Swapping residues in a nanobody against a TrmE domain

The target was a GTP-binding protein TrmE N-terminal domain-containing protein from Bacteroidota: MDRSTIAAVSTPPGVGALAVLRLSGDDAFAIADKIFKSPSHKKLSLQKPNTLHFGTINDGEKIIDEVIVSLFKAPHSYTGENSIEISCHGSVYIQQKILELLITSGARLAKTGRVYAKGRS

The starting binder was this nanobody: QVQLVESGGGLVQAGGSLRLSCVVSGSIFSSAFMGWYRQAPGKQRELVAAISGGGGAKYVDSVKGRFTISKDNAKKTVYLQMNSLKPEDTADYFCNLFSARSGGIDVWGQGTQVTVSS

In silico complex, binder last:
């Protein structure tokens, strides 16, 4: 059964201190766990929703960037299965590399273009 | 080499405000991620507010709109402004500095207690 987990770059407009990639779908936590490492060696799939986690995104042993991972549970059920935001300092190159890692780990690229949300943080 | 010292905790009535400070000593500050964790008795320590080296901030939903994390690079200090405090915010608050690229640094302060009475 093809259960797509969708990834996209979703950096807010303006002077963004953090670029954002979003991952949404049934396998979001499992896909992120393939590339995320934390100082405490946590698995995101074992963490409560609505939590924040410091860590790195990795390509094997190579650290790609330092990130804040946000675990969300949407209040609506129709698309509101698990979702993850990966917030990074990264350049456009780093953002594309993280997206590639998510896709090779099982995510599918979202069909529509990037969607900006006004950030307050 | 890197040390964090928190201050600004105390007893406050619900609805009140406190400002926590975390002074960083040592060579690394401006590029590191910093965060405020809290730990209530019997609970796991949770990251409630984080700030990147570039100043971008993230918050858990339970504090969003009430807490503001900020930094002053000249004073090597990270702040947590806590407004509209609730009894549920009662916890030990810990400052954390994280940097994977600076030799794998994950440093904690000793904490400062915040008690919010109803």
């Amino acid at each position: 059964m093809d259960r797509s987990t969708i990834a996209a770059v979703s950096t807010p407009p303006g002077v963004g201190a953090l670029a954002v990639l979003r991952l949404s779908g049934d396998d979001a936590f499992a896909i992120a766990d393939k590339i995320f490492k934390s100082p405490s060696h946590k698995k995101l799939s074992l963490q409560k929703p609505n939590t924040l986690h410091f860590g790195t995104i990795n390509d094997g042993e190579k650290i790609i960037d330092e990130v804040i991972v946000s675990l969300f549970k949407a209040p609506h059920s129709y698309t509101g299965e698990n979702s993850i935001e990966i917030s990074c300092h990264g350049s456009v190159y780093i953002q594309q590399k993280i997206l590639e890692l998510l896709i090779t780990s099982g995510a599918r690229l979202a069909k529509t273009g990037r969607v900006y949300a006004k950030g307050r943080s | 080499q890197v040390q964090l010292v928190e201050s600004g905790g105390g007893l406050v009535q619900a609805g009140g405000s406190l400002r926590l400070s975390c002074v960083v000593s040592g060579s690394i500050f401006s590029s590191a991620f910093m965060g405020w964790y809290r730990q209530a008795p019997g609970k796991q320590r949770e990251l409630v507010a984080a700030i990147s080296g570039g100043g971008g901030a993230k918050y858990v939903d339970s504090v969003k709109g009430r807490f503001t994390i900020s930094k002053d690079n000249a004073k090597k200090t990270v702040y947590l402004q806590m407004n509209s405090l609730k009894p549920e915010d009662t916890a030990d608050y810990f400052c954390n500095l994280f940097s994977a690229r600076s030799g794998g640094i994950d440093v904690w302060g000793q904490g400062t207690q915040v008690t919010v009475s109803s």

The site lay mostly on target strands, with hydrophobic L18, L52, F54 and I68, acidic D65, E66 and E85, and P39 on a loop. Binder F33, L47, A50 and F98 gathered around target F54, binder K58 formed a salt bridge with target E85, and CDR3 hydrogen-bonded to target E66. Both chains are numbered sequentially, without an antibody scheme. All structures and binding outcomes here were computed, not measured. Each step altered the best design so far, the incumbent, and was compared with it.

The first step, G35L/A57T in CDR1 and CDR2, ranked about level with the start, which remained the incumbent. Leucine rested against target F54, which glycine had only grazed, while position 57 stayed marginal to target L18. Binder F33, A50 and S52 each lost some packing, perhaps offsetting the added contact.

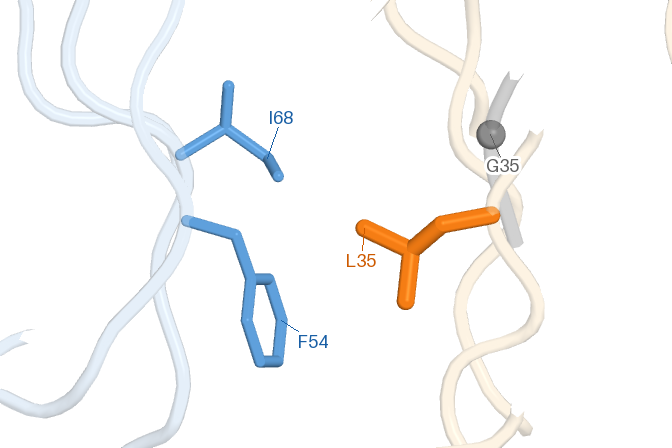
G35L beside target F54 and I68, with the old side chain gray, the new one orange and target residues blue. Dashes in these pictures mark polar contacts in a single prediction; some don't hold up in repeat predictions, and the text doesn't count them.

With M34H/S52T, also in CDR1 and CDR2, predicted affinity rose, and both swaps entered the incumbent. Threonine kept serine's contact with target L18 and also reached I68, whereas position 34 only brushed target F54 before and after. Binder K58 lost its hydrogen bond to target S87. Threonine's extra methyl group plausibly suited the hydrophobic patch, but neither swap was tested alone.

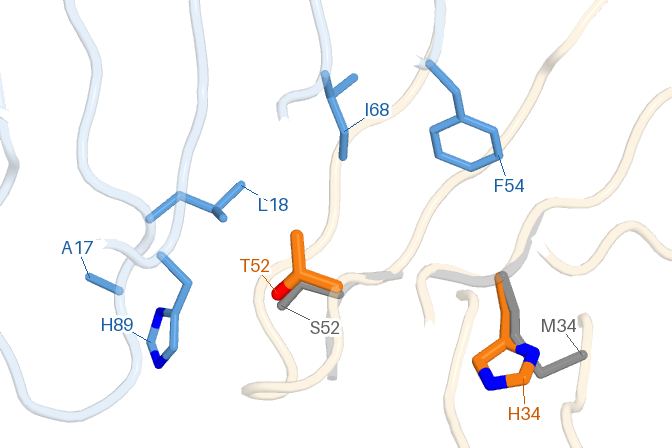
M34H/S52T near target L18, F54 and I68.

G56L in CDR2 brought a large predicted loss. Glycine had scarcely met target L18; leucine lay against it, and binder K58 lost its own contact there. The new side chain may have crowded the interface or disturbed a loop shape that depended on glycine.

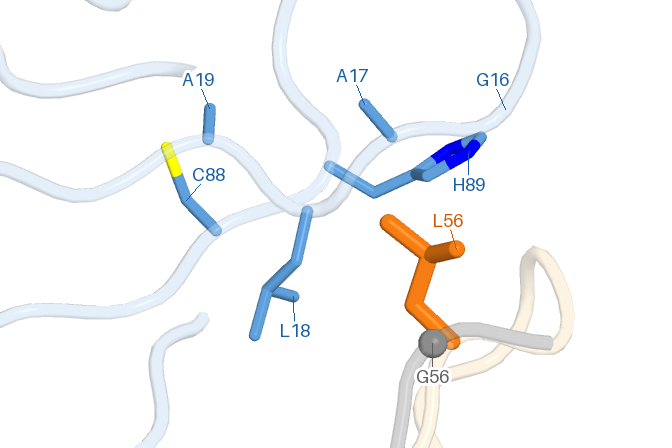
G56L with target A17, L18 and H89.

S31K/G56Y ranked far worse than the incumbent. In CDR1, serine's faint contact with target E66 gave way to a lysine with no stable partner. Tyrosine took the place of binder K58 against target L18, and extra packing by binder F33, Y37 and V60 did not compensate.

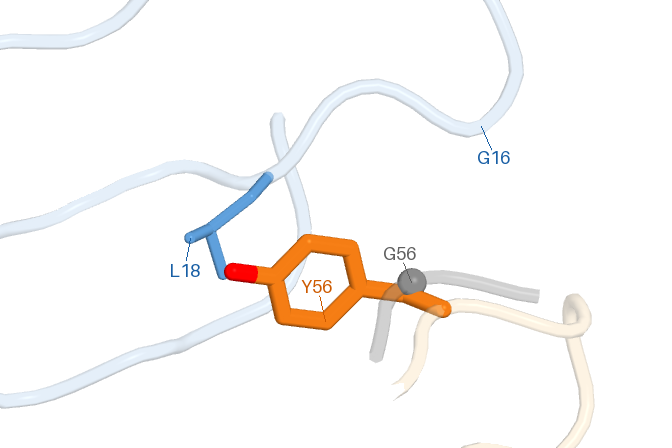
G56Y next to target G16 and L18.

Predicted affinity fell sharply with T52S/G56D. The pair removed the threonine that met target L18 and I68 and put a charge where glycine had skimmed L18. The variant could not be placed reliably on the target, so its contacts offered no explanation.

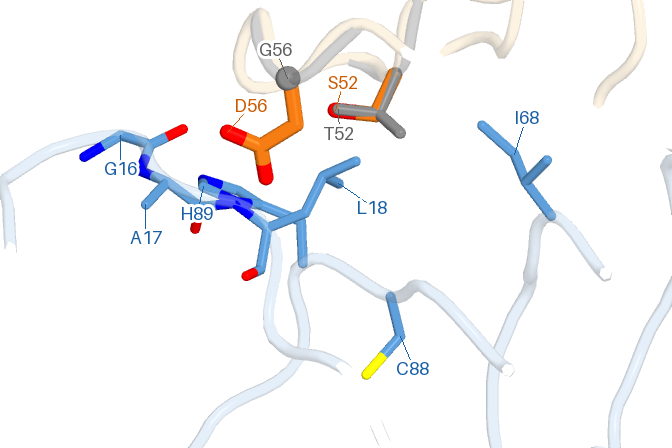
T52S/G56D superimposed on the earlier design's pose, near target L18 and I68.

The next step, G56F, ranked far worse. Phenylalanine covered target A17 and L18, while binder K58 left L18 and regained its hydrogen bond to target S87. Binder F33 also reached target H89. Added hydrophobic contact apparently could not make up for losing glycine.

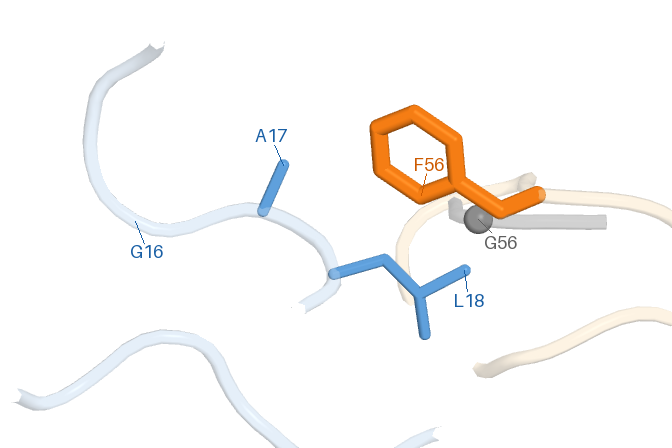
G56F alongside target G16, A17 and L18.

G56S/Y59D, both in CDR2, produced a large predicted loss. The original residues had only light contact with target L18 and L52, respectively, and the variant had no dependable binding geometry. Even a small side chain at 56 may have been costly, but its effect could not be separated from that of Y59D.

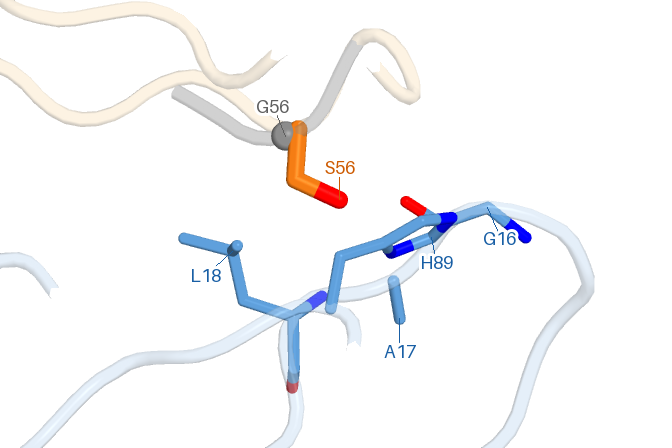
G56S overlaid on the earlier design's pose, with target A17, L18 and H89.

In CDR3, R101Y left predicted affinity about unchanged and was not kept. Arginine's salt bridge to target E66 was replaced by tyrosine packing against I63 and E66, and binder F33 gained contact with target H89. A positive charge here seemed dispensable.

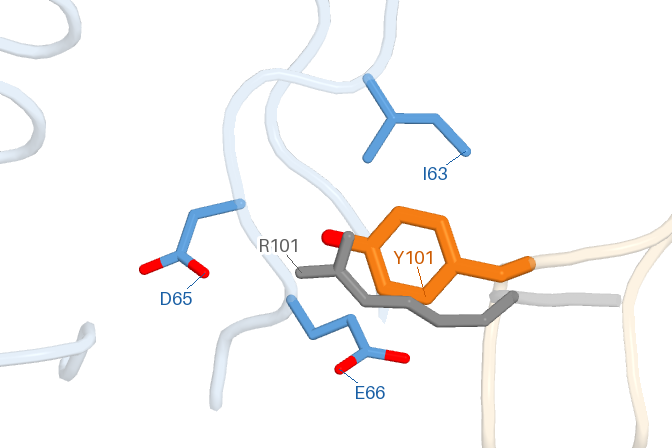
R101Y near target I63, D65 and E66.

S99D in the same loop ranked worse. Serine had hydrogen-bonded to target E66, whereas aspartate set a negative charge beside that carboxylate. Repulsion and the missing bond probably outweighed a new salt bridge between binder R101 and target D65.

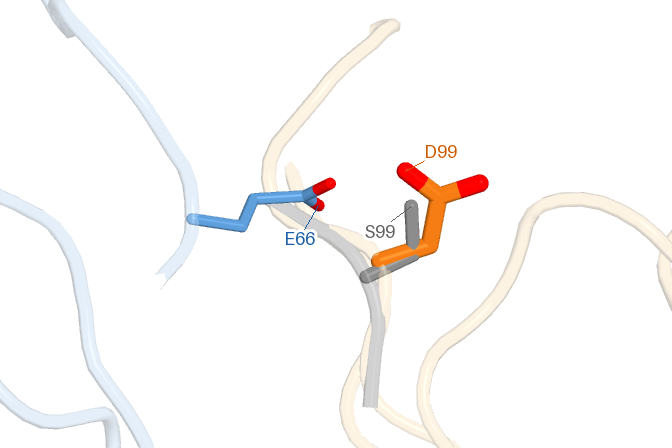
S99D beside target E66.

On its own, G56E made predicted affinity fall steeply. Glutamate leaned on target L18, and no contact elsewhere was lost. Displacement of binder K58 therefore could not explain every loss at 56. A likelier common cause was that the loop needed glycine's small size or its unusual backbone freedom.

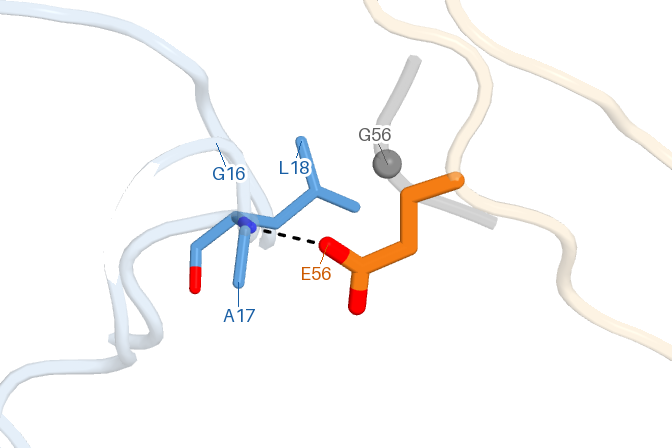
G56E with target G16, A17 and L18.

G104L in CDR3 delivered a predicted gain and joined M34H/S52T in the incumbent. Glycine had lacked a lasting target contact, but leucine settled against target P39, whose nonpolar ring suits an aliphatic partner. Binder R101 also gained a salt bridge to target D65 and backbone-mediated hydrogen bonds with I64 and E66, while binder A100 lost its packing on E66. The P39 contact was a plausible cause, though these shifts accompanied it.

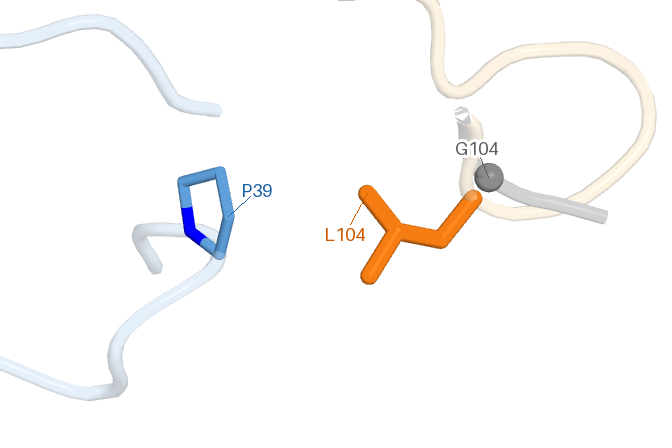
G104L next to target P39.

Against this incumbent, Y59R/A100L ranked far worse. Tyrosine had grazed target L52, and alanine's backbone had hydrogen-bonded to target E66. No trustworthy arrangement of the new complex emerged, leaving both the cause and each swap's share unresolved.

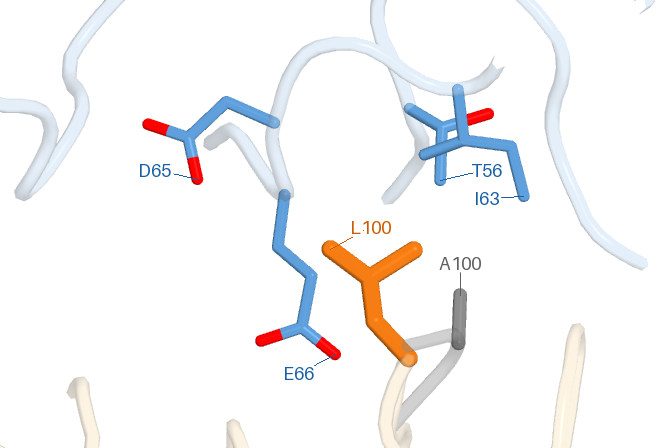
A100L among target T56, I63, D65 and E66.

Predicted affinity fell with K58H/R101K. Histidine preserved the packing against target L18, L52, I68 and S87 and hydrogen-bonded to S87, but the salt bridge to E85 disappeared. Lysine at 101 held on to target E66 while giving up arginine's links to I64 and D65. Histidine is shorter than lysine and mostly neutral, so losing E85 may have mattered, although that swap was not isolated.

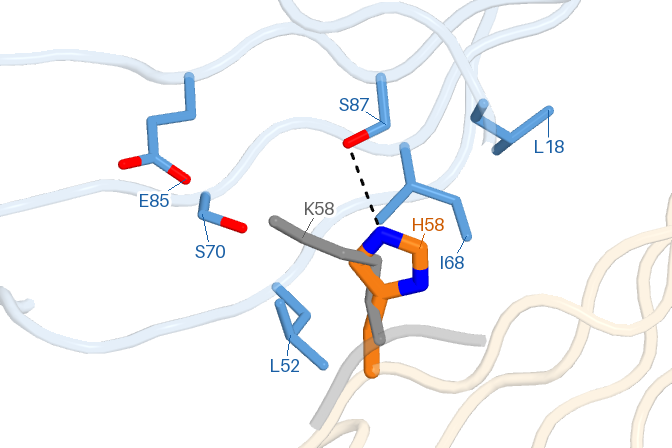
K58H with target L18, L52, I68, E85 and S87.

A large predicted loss followed G56E/K58L. The pair removed both the glycine near target L18 and the charge that paired with target E85, and the binder's placement became uncertain. G56E had already been very costly alone, so the step revealed little about leucine at 58.

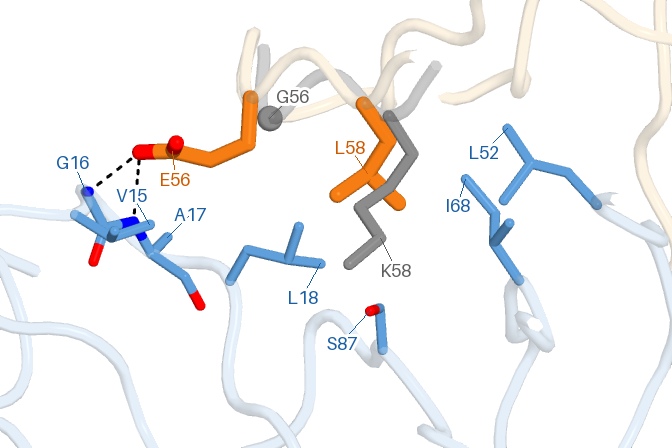
G56E/K58L near target L18, L52, I68 and S87.

A100Y ranked worse than the incumbent. Tyrosine retained the backbone hydrogen bond to target E66 and added packing against T56, I63 and E66. Neighboring binder R101, however, lost its links to target I64 and D65 and its packing on E66. The bulky ring may have shifted the loop, with those losses a symptom rather than the cause.

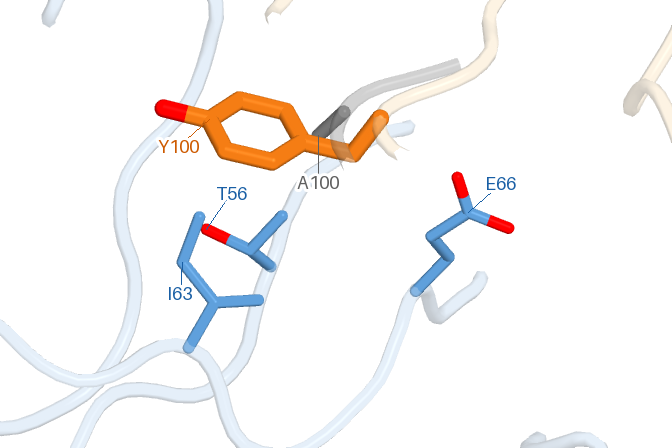
A100Y beside target T56, I63 and E66.

R101Q made little difference to the ranking, so arginine stayed. Glutamine hydrogen-bonded to and lay against target E66, without arginine's bond to I64 or salt bridge to D65. Those interactions evidently added little, which pointed toward target P39 as the source of the predicted gain from G104L.

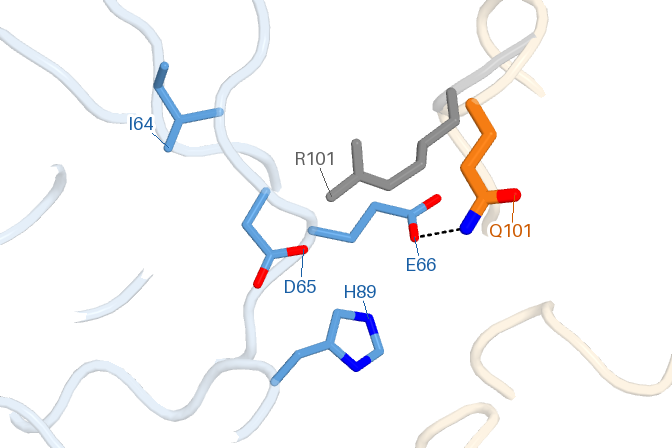
R101Q alongside target I64, D65 and E66.

With F98Q/S99R in CDR3, predicted affinity fell a long way. Phenylalanine had spanned target P39, F54, G55 and E66, but glutamine kept only F54. Arginine hardly reached target E66 despite its opposite charge, and serine's hydrogen bond was gone. Binder L47 also lost contact with target H53. Either swap could have contributed.

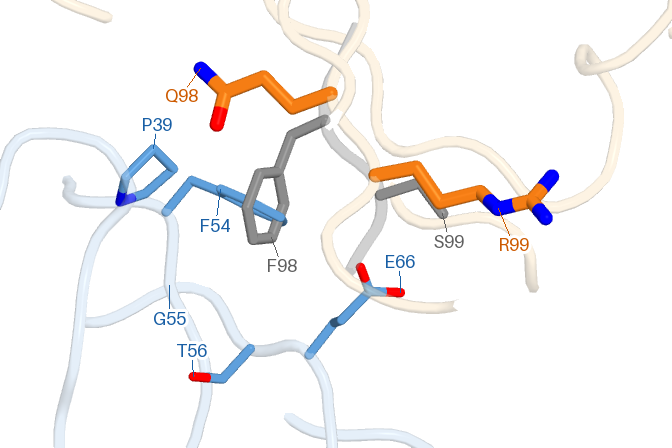
F98Q/S99R with target P39, F54, G55 and E66.

F98L ranked far worse. Leucine still met target F54, G55 and E66 but no longer P39. Binder K58 lost target L18, and binder R101 lost its hydrogen bonds to target I64 and E66, although binder A100 regained packing on E66. Hydrophobicity alone appeared insufficient: the broad aromatic ring may have both filled the site and steadied CDR3.

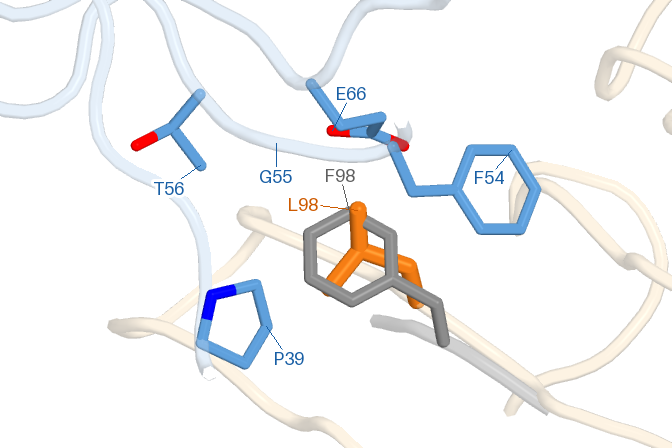
F98L among target P39, F54, G55 and E66.

The best design overall carried M34H/S52T/G104L, had a confidently predicted interface and ranked far better than the start: QVQLVESGGGLVQAGGSLRLSCVVSGSIFSSAFHGWYRQAPGKQRELVAAITGGGGAKYVDSVKGRFTISKDNAKKTVYLQMNSLKPEDTADYFCNLFSARSGLIDVWGQGTQVTVSS

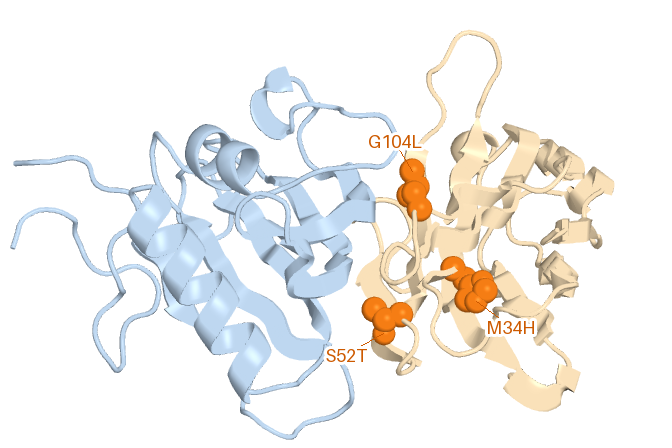
The whole final complex, with the target pale blue, the binder pale orange and the side chains of M34H/S52T/G104L as orange spheres.

Taken together, the predictions favored a binder that covered target L52, F54 and I68 with largely nonpolar side chains, supplied by F33, Y37, L47, A50, V60 and an aromatic F98. They favored leucine at binder 104 against target P39, and threonine at 52 against target I68, the latter supported only together with H34. Among polar contacts, they favored serine at 99 for bonding to target E66 and probably lysine at 58 for pairing with target E85, while position 101 accepted arginine, tyrosine or glutamine. The changes to avoid were an acid at 99, a bulky residue at 100, loss of the ring at 98 and, most consistently, replacement of G56, even when the new side chain made more contact with the target.